# Designing a minibinder against a pertactin central region domain

An exposed β-strand poses a particular chemical problem: a binder must replace the water on its backbone with well-aligned hydrogen bonds while fitting the mixed polar and greasy side chains alongside. Here that strand belonged to a pertactin central region domain-containing protein from Bacillota. All structures and outcomes below were computed by a structure prediction model, with no experimental check.

Target sequence: MIYQSMSGDAEQGKSHFSMQGGSLTGHAGDLIYVTNTSCDIVLDKVQLVQDDAAKNLLLVAGNSAVRGWGTAGKNGGTADVTLKDMTLQGNLTVDTVSRMTLTLAGHTKLDGTIRIVENAEKGKAVPENAVVTLKAGSTWNLTDDASVTSLTVEPGAAVNRNGHRITLADGTEWNG

Starting binder, 63 residues: MKFFIEFYIEDYYYEITIDNDPEEVATMIKQLSKDSYYMRIRYIVDGKEYEKELYINENDDIN

Predicted complex (target, then binder):
């Protein structure tokens, strides 16, 4: 699912996407894509299915001049995301001109990675742009190296690195 | 009762299932209408399948 707004109208309001139960299935595209807008996303007990493992469950990123939504290099997304009581297989990506605040809650289990990637137009980097919190009961099982600007792990949550590294904002590795 | 929503955003095809809540279907249609140009909603009542197609126009330029 691509979630985006045309310039002008989108900047006047925050969008909202929510599901409780059910499923969302993507075929060949990024499952949720936030670009050139602000959105809060609240999913509770939703089955997310991505048929293309090379595509993201969530992409928060600016778009190219070919798409023409906003100004390339300045058209990042802002997403405040809560995932509750879900089992996820896939990756979440945020680019340097975007911001993602991600909360894994309840008994959510993520088998995947979370990464910051450089916007293709470079643009102005957004500080603190990948803020991840694991609430008690949640688990993150890394499938590859990760990069986030901050990672908070509550007592009772788990991060299983599986031989991979988590790089933080200061370039250091998260150690537990 | 299950509701099935098939939709496109650009050239990408998606499917949503919604369990037992017609109000959630209406909310989902509203949420998807910002970015999707076509939806097909299907549901089953008393063993008979119903469907509705929606073609979405861009509203931002009108209002």
């Amino acid at each position: 699912m691509i979630y985006q707004s045309m310039s002008g109208d989108a900047e006047q309001g925050k969008s909202h996407f929510s599901m409780q139960g059910g499923s969302l299935t993507g075929h060949a595209g990024d499952l949720i894509y936030v670009t050139n807008t602000s959105c809060d996303i609240v999913l509770d007990k939703v089955q997310l299915v991505q048929d293309d493992a090379a595509k993201n469950l969530l992409l928060v990123a600016g778009n190219s001049a070919v798409r023409g939504w906003g100004t390339a290099g300045k058209n990042g997304g802002t997403a405040d995301v809560t995932l509750k009581d879900m089992t996820l297989q896939g990756n979440l990506t945020v680019d340097t001109v975007s911001r993602m605040t991600l909360t894994l809650a309840g008994h959510t289990k993520l088998d995947g990675t979370i990464r910051i990637v450089e916007n293709a137009e470079k643009g102005k980097a957004v500080p603190e742009n990948a803020v991840v919190t694991l609430k008690a009961g949640s688990t993150w099982n890394l499938t590859d190296d990760a990069s986030v600007t901050s990672l908070t792990v509550e007592p009772g949550a788990a991060v299983n690195r599986n031989g991979h590294r988590i790089t933080l904002a200061d370039g250091t590795e998260w150690n537990g | 009762m299950k509701f099935f929503i098939e939709f496109y955003i650009e050239d990408y095809y998606y499917e949503i299932t919604i369990d037992n809540d017609p109000e959630e279907v209406a909310t989902m249609i509203k949420q998807l209408s910002k970015d999707s140009y076509y939806m097909r909603i299907r549901y089953i009542v008393d063993g008979k399948e119903y469907e509705k197609e929606l073609y979405i126009n861009e509203n931002d330029d009108i209002n």

Initially, the binder's strand 2 paired with target S23, T25 and H27 through binder T17, E15 and Y13. Strand 1 lay against target M1, and helix 1 covered target F17 and M19. Every substitution below was made in the binder, and each mutant was built from and compared with the current lead, the best design up to that point.

## Strand 2 and its surroundings

Y14->H with Q31->V was predicted to weaken binding greatly. Binder Y14, on strand 2, had packed against target M1, G26 and L31 and hydrogen-bonded to the backbone of target M1 and D30. Helix residue Q31 had contacted target F17 and S18. The mutant had no reliable pose. Histidine's shorter reach and valine's lack of a polar tip could each have contributed.

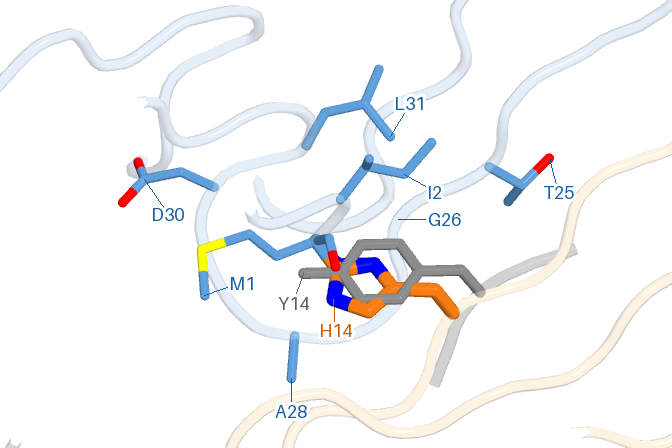
Binder Y14->H near target M1, G26, D30 and L31, with the old side chain gray, the new one orange and target residues blue. Each close-up shows one of several predicted models, with close polar atoms joined by dashes; the discussion ignores those that don't recur across predictions.

Y12->K with Y14->F came out behind in the prediction. Binder Y12 had rested on target A28 and G29, a small-residue surface that suits a flat ring. Phenylalanine kept a ring at position 14 but lacked the hydrogen-bonding hydroxyl. No dependable pose emerged, and either loss might have been responsible.

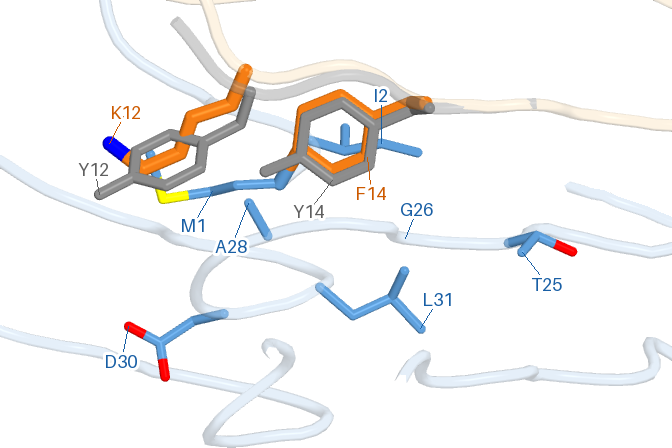
Binder Y14->F and Y12->K, with target M1, G26, A28, D30 and L31.

Two loop substitutions, D19->K and D60->P, were together predicted to weaken binding. Binder D19 had only grazed target G22, and D60 had no consistent contact. Such sparse contacts did not explain why the model could no longer place the binder confidently.

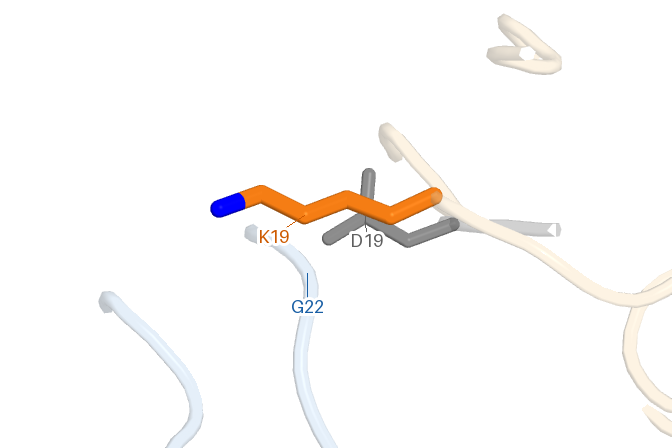
Binder D19->K beside target G22.

## Around the target's N-terminus

D35->S with E58->R came out ahead in the prediction and became the current lead. Binder D35, in helix 1, had packed against target I2 and Y3, whereas serine only brushed them. Loop position 58 lost a faint contact with target M6, and binder Q31 gained a hydrogen bond to target S18. Removing a carboxylate from beside nonpolar groups may have helped, though neither substitution was tested alone.

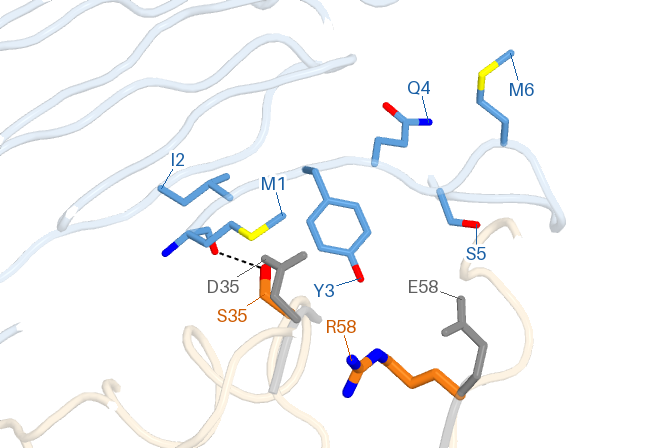
Binder D35->S and E58->R, with target M1 through M6.

Combining I9->E, E10->R and D60->A was predicted to weaken binding sharply. Binder E10, in the loop after strand 1, had formed a salt bridge with target R67 and a hydrogen bond with target W69. Arginine reached the backbone of R67 but put two positive charges close together. Although binder E9 made its own bridge to R67, the pose shifted and binder I16 lost target M19. A60 made no lasting contact. Repulsion and a charge beside the greasy target M1 were both plausible costs.

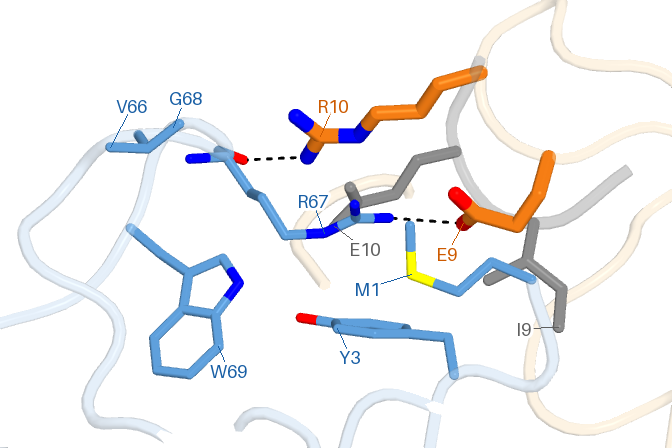
Binder E10->R and I9->E near target M1, Y3, R67 and W69.

## The paired strands and neighboring loops

With E15->K and N63->R, the design fell behind in the prediction. Binder position 15 kept its backbone pairing with target T25 but lost its hydrogen bond to target H27, probably because lysine cannot accept one as glutamate can. Position 63 stayed clear of the target, and a new bond from binder E10 to target Y3 evidently did not compensate.

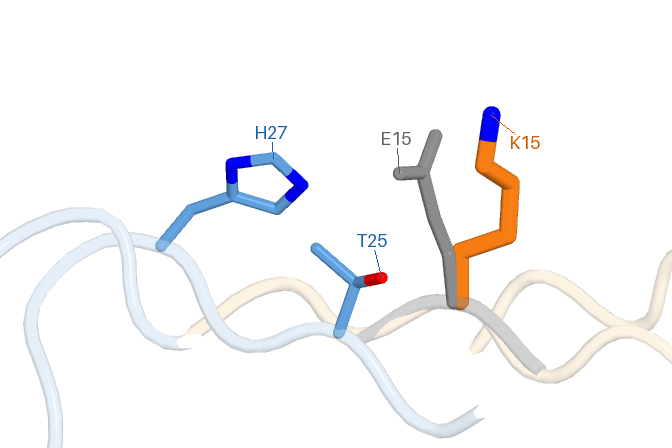
Binder E15->K beside target T25 and H27.

I9->V with N20->E was predicted to strengthen binding, and both were carried forward. On strand 1, valine packed against target M1 as isoleucine had, with one carbon fewer. Loop position 20 had no regular target contact before or after, so the contacts left this gain unexplained.

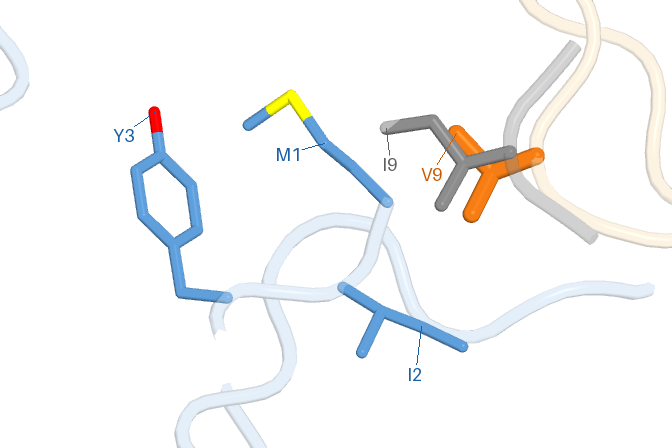
Binder I9->V near target M1, I2 and Y3.

The prediction put D19->Y with R58->L far behind. Tyrosine packed against target G22, which aspartate had merely skimmed, while binder T17 lost a hydrogen bond to the backbone of target S23. Position 58 remained out of contact. The ring may have disturbed the end of the strand pair, so extra contact was no guarantee of improvement.

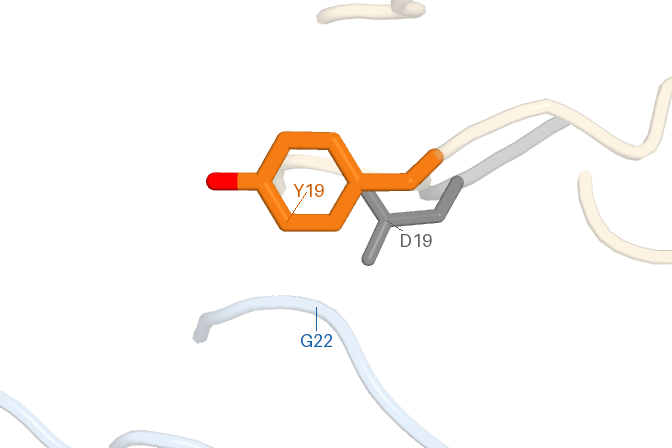
Binder D19->Y beside target G22.

I16->Y, L32->Y and K34->R together were predicted to weaken binding severely. Binder I16 had packed against target M19 and L24. In the helix, L32 had lightly touched target M1 and F17, and K34 had formed a salt bridge with target E11. No trustworthy pose remained. Since arginine preserved the charge, crowding by two new rings seemed the likelier cause.

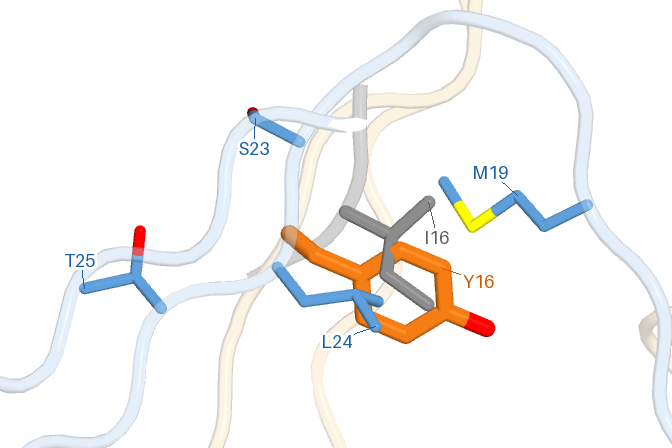
Binder I16->Y near target M19, S23, L24 and T25.

V9->L with T17->V came out behind in the prediction. Leucine reached target I2 as well as M1, but binder I16 lost target M19. Valine resembles threonine without the hydroxyl, and position 17 kept only its backbone pairing with target S23, losing two other hydrogen bonds. Either those losses or altered packing around the leucine could have mattered.

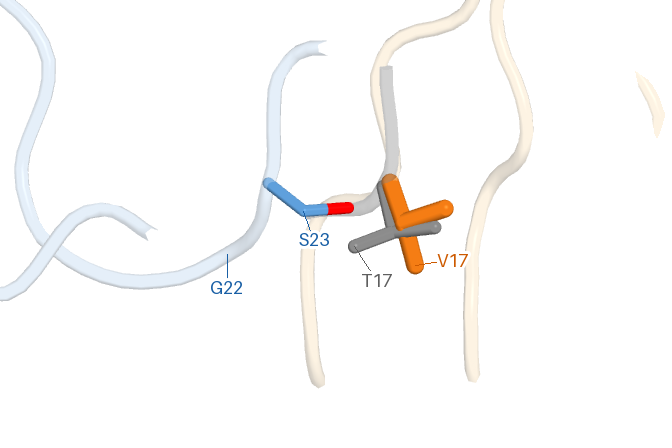
Binder T17->V beside target G22 and S23.

Pairing E15->K with K34->S was predicted to weaken binding. Lysine again gave up the hydrogen bond to target H27. Serine lost the salt bridge to target E11 and only grazed target Y3 and Q4, while binder F7 came off target M1. Two setbacks sharing E15->K suggested that the glutamate was useful, without isolating its effect.

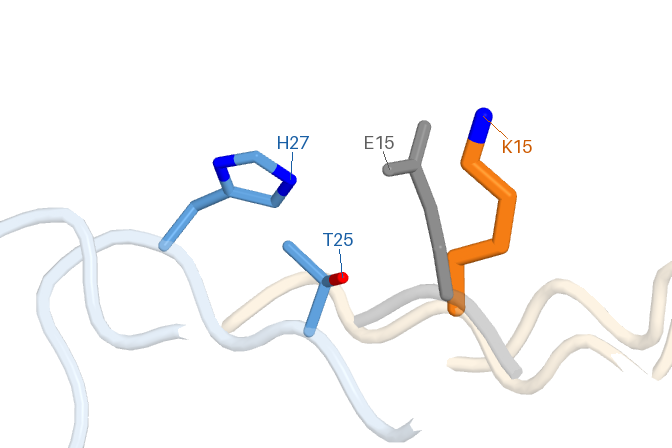
Binder E15->K with target T25 and H27.

## The periphery

Y37->E with I62->V left predicted binding about the same, and the current lead was kept. Binder position 37, on strand 3, stayed away from the target, and V62 in the tail gained only a glancing contact with target S7. Both apparently lay too far outside the interface to matter much.

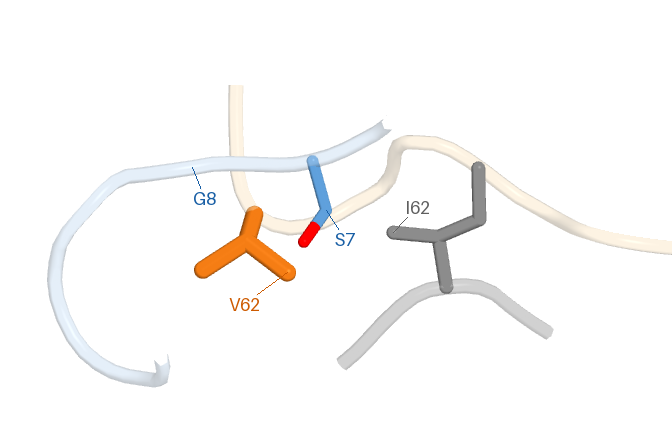
Binder I62->V near target S7 and G8, with the old binder laid onto the new pose.

## Strand 1 and the helix

F7->Y with V9->N landed far behind in the prediction. Both original side chains had packed against target M1, and the mutant had no convincing pose. A hydroxyl and an amide are costly to bury without partners, so added polarity probably suited this methionine poorly.

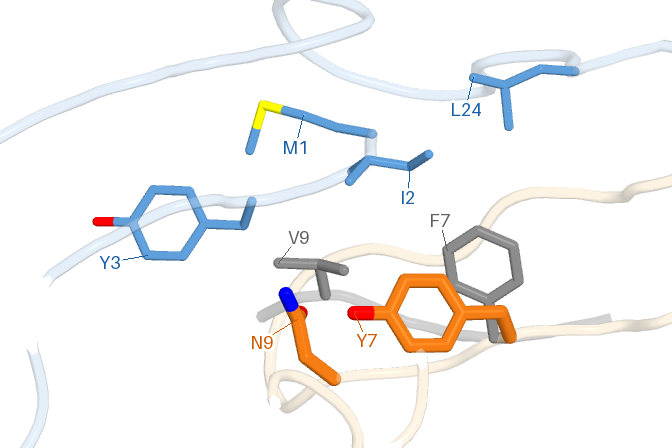
Binder F7->Y and V9->N near target M1, I2, Y3 and L24.

A large loss of binding was predicted for V9->I with E10->P. The model found no secure pose. Isoleucine had packed against target M1 in earlier leads, which made proline the stronger suspect: it removed the charge that paired with target R67 and would have constrained the loop.

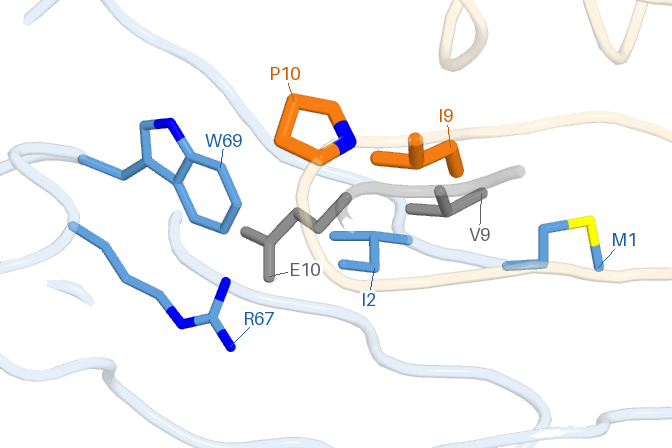
Binder V9->I and E10->P near target M1, I2, R67 and W69.

F7->M with S35->Y was predicted to weaken binding. Methionine still packed against target M1, and tyrosine pressed on target M1 and I2 where serine had made only light contact. However, binder I16 lost target M19, and binder Q31 lost a hydrogen bond to target S18. The larger side chain at 35 may have pushed neighboring contacts apart.

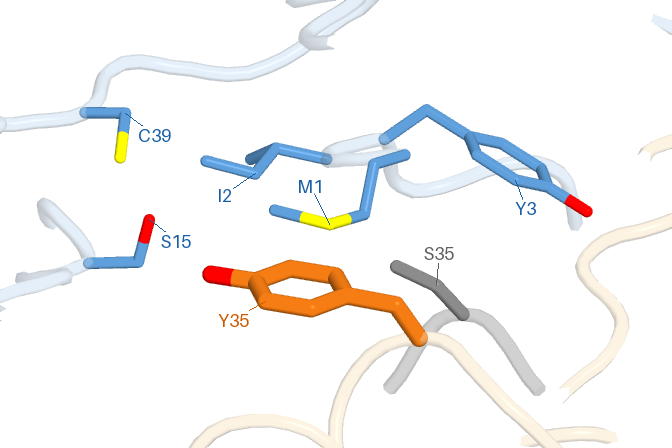
Binder S35->Y near target M1, I2, Y3, S15 and C39.

I18->T, M28->I and Q31->E together came out ahead in the prediction and were kept. The pose shifted. Binder T18, on strand 2, now brushed target Q20 through G22, while I28 only skimmed the target F17 and M19 that methionine had packed against. Position 31 traded target F17 and S18 for packing on H16. Binder E20 now packed against target Q20 and hydrogen-bonded to its backbone. Binder T17 retained only its backbone pairing with target S23, so its other bonds appeared dispensable in this pose. The gain may have come from the overall reseating, and no single substitution could be credited.

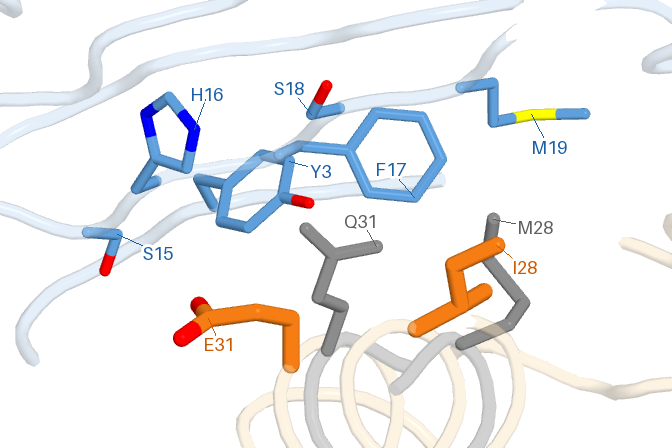
Binder Q31->E and M28->I near target H16, F17, S18 and M19.

## What this target wants

The best design carried I9->V, I18->T, N20->E, M28->I, Q31->E, D35->S and E58->R. It came out far ahead of the start in the prediction, with a confidently modelled interface.

Final binder: MKFFIEFYVEDYYYEITTDEDPEEVATIIKELSKSSYYMRIRYIVDGKEYEKELYINRNDDIN

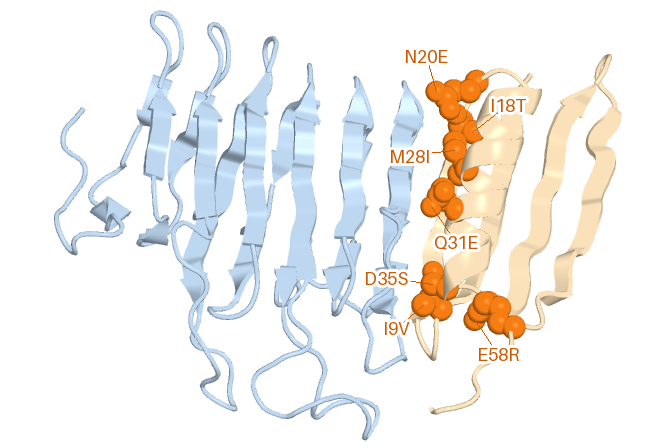
The whole final complex, with the target pale blue, the binder pale orange and side chains that differ from the start as orange spheres.

Although the substitutions were always tested in groups, the predictions favored a consistent core: binder Y13, E15 and T17 paired by their backbones with target H27, T25 and S23. Around it, they favored tyrosines at binder 12 and 14 over target A28/G29 and M1/G26/L31, with the Y14 hydroxyl free to bond to backbone. Nonpolar side chains suited binder 7 and 9 against target M1, and binder 16 against target M19 and L24.

The favored polar contacts were binder E10 with target R67 and binder E15 with target H27. In the final pose, binder E20 and E31 also met target Q20 and H16, and the small binder S35 hydrogen-bonded to the backbone of target I2.

The predictions argued against positive charge at binder 10 or 15, proline at 10, polar groups at 7 or 9, and bulky rings at 16, 19, 32 or 35.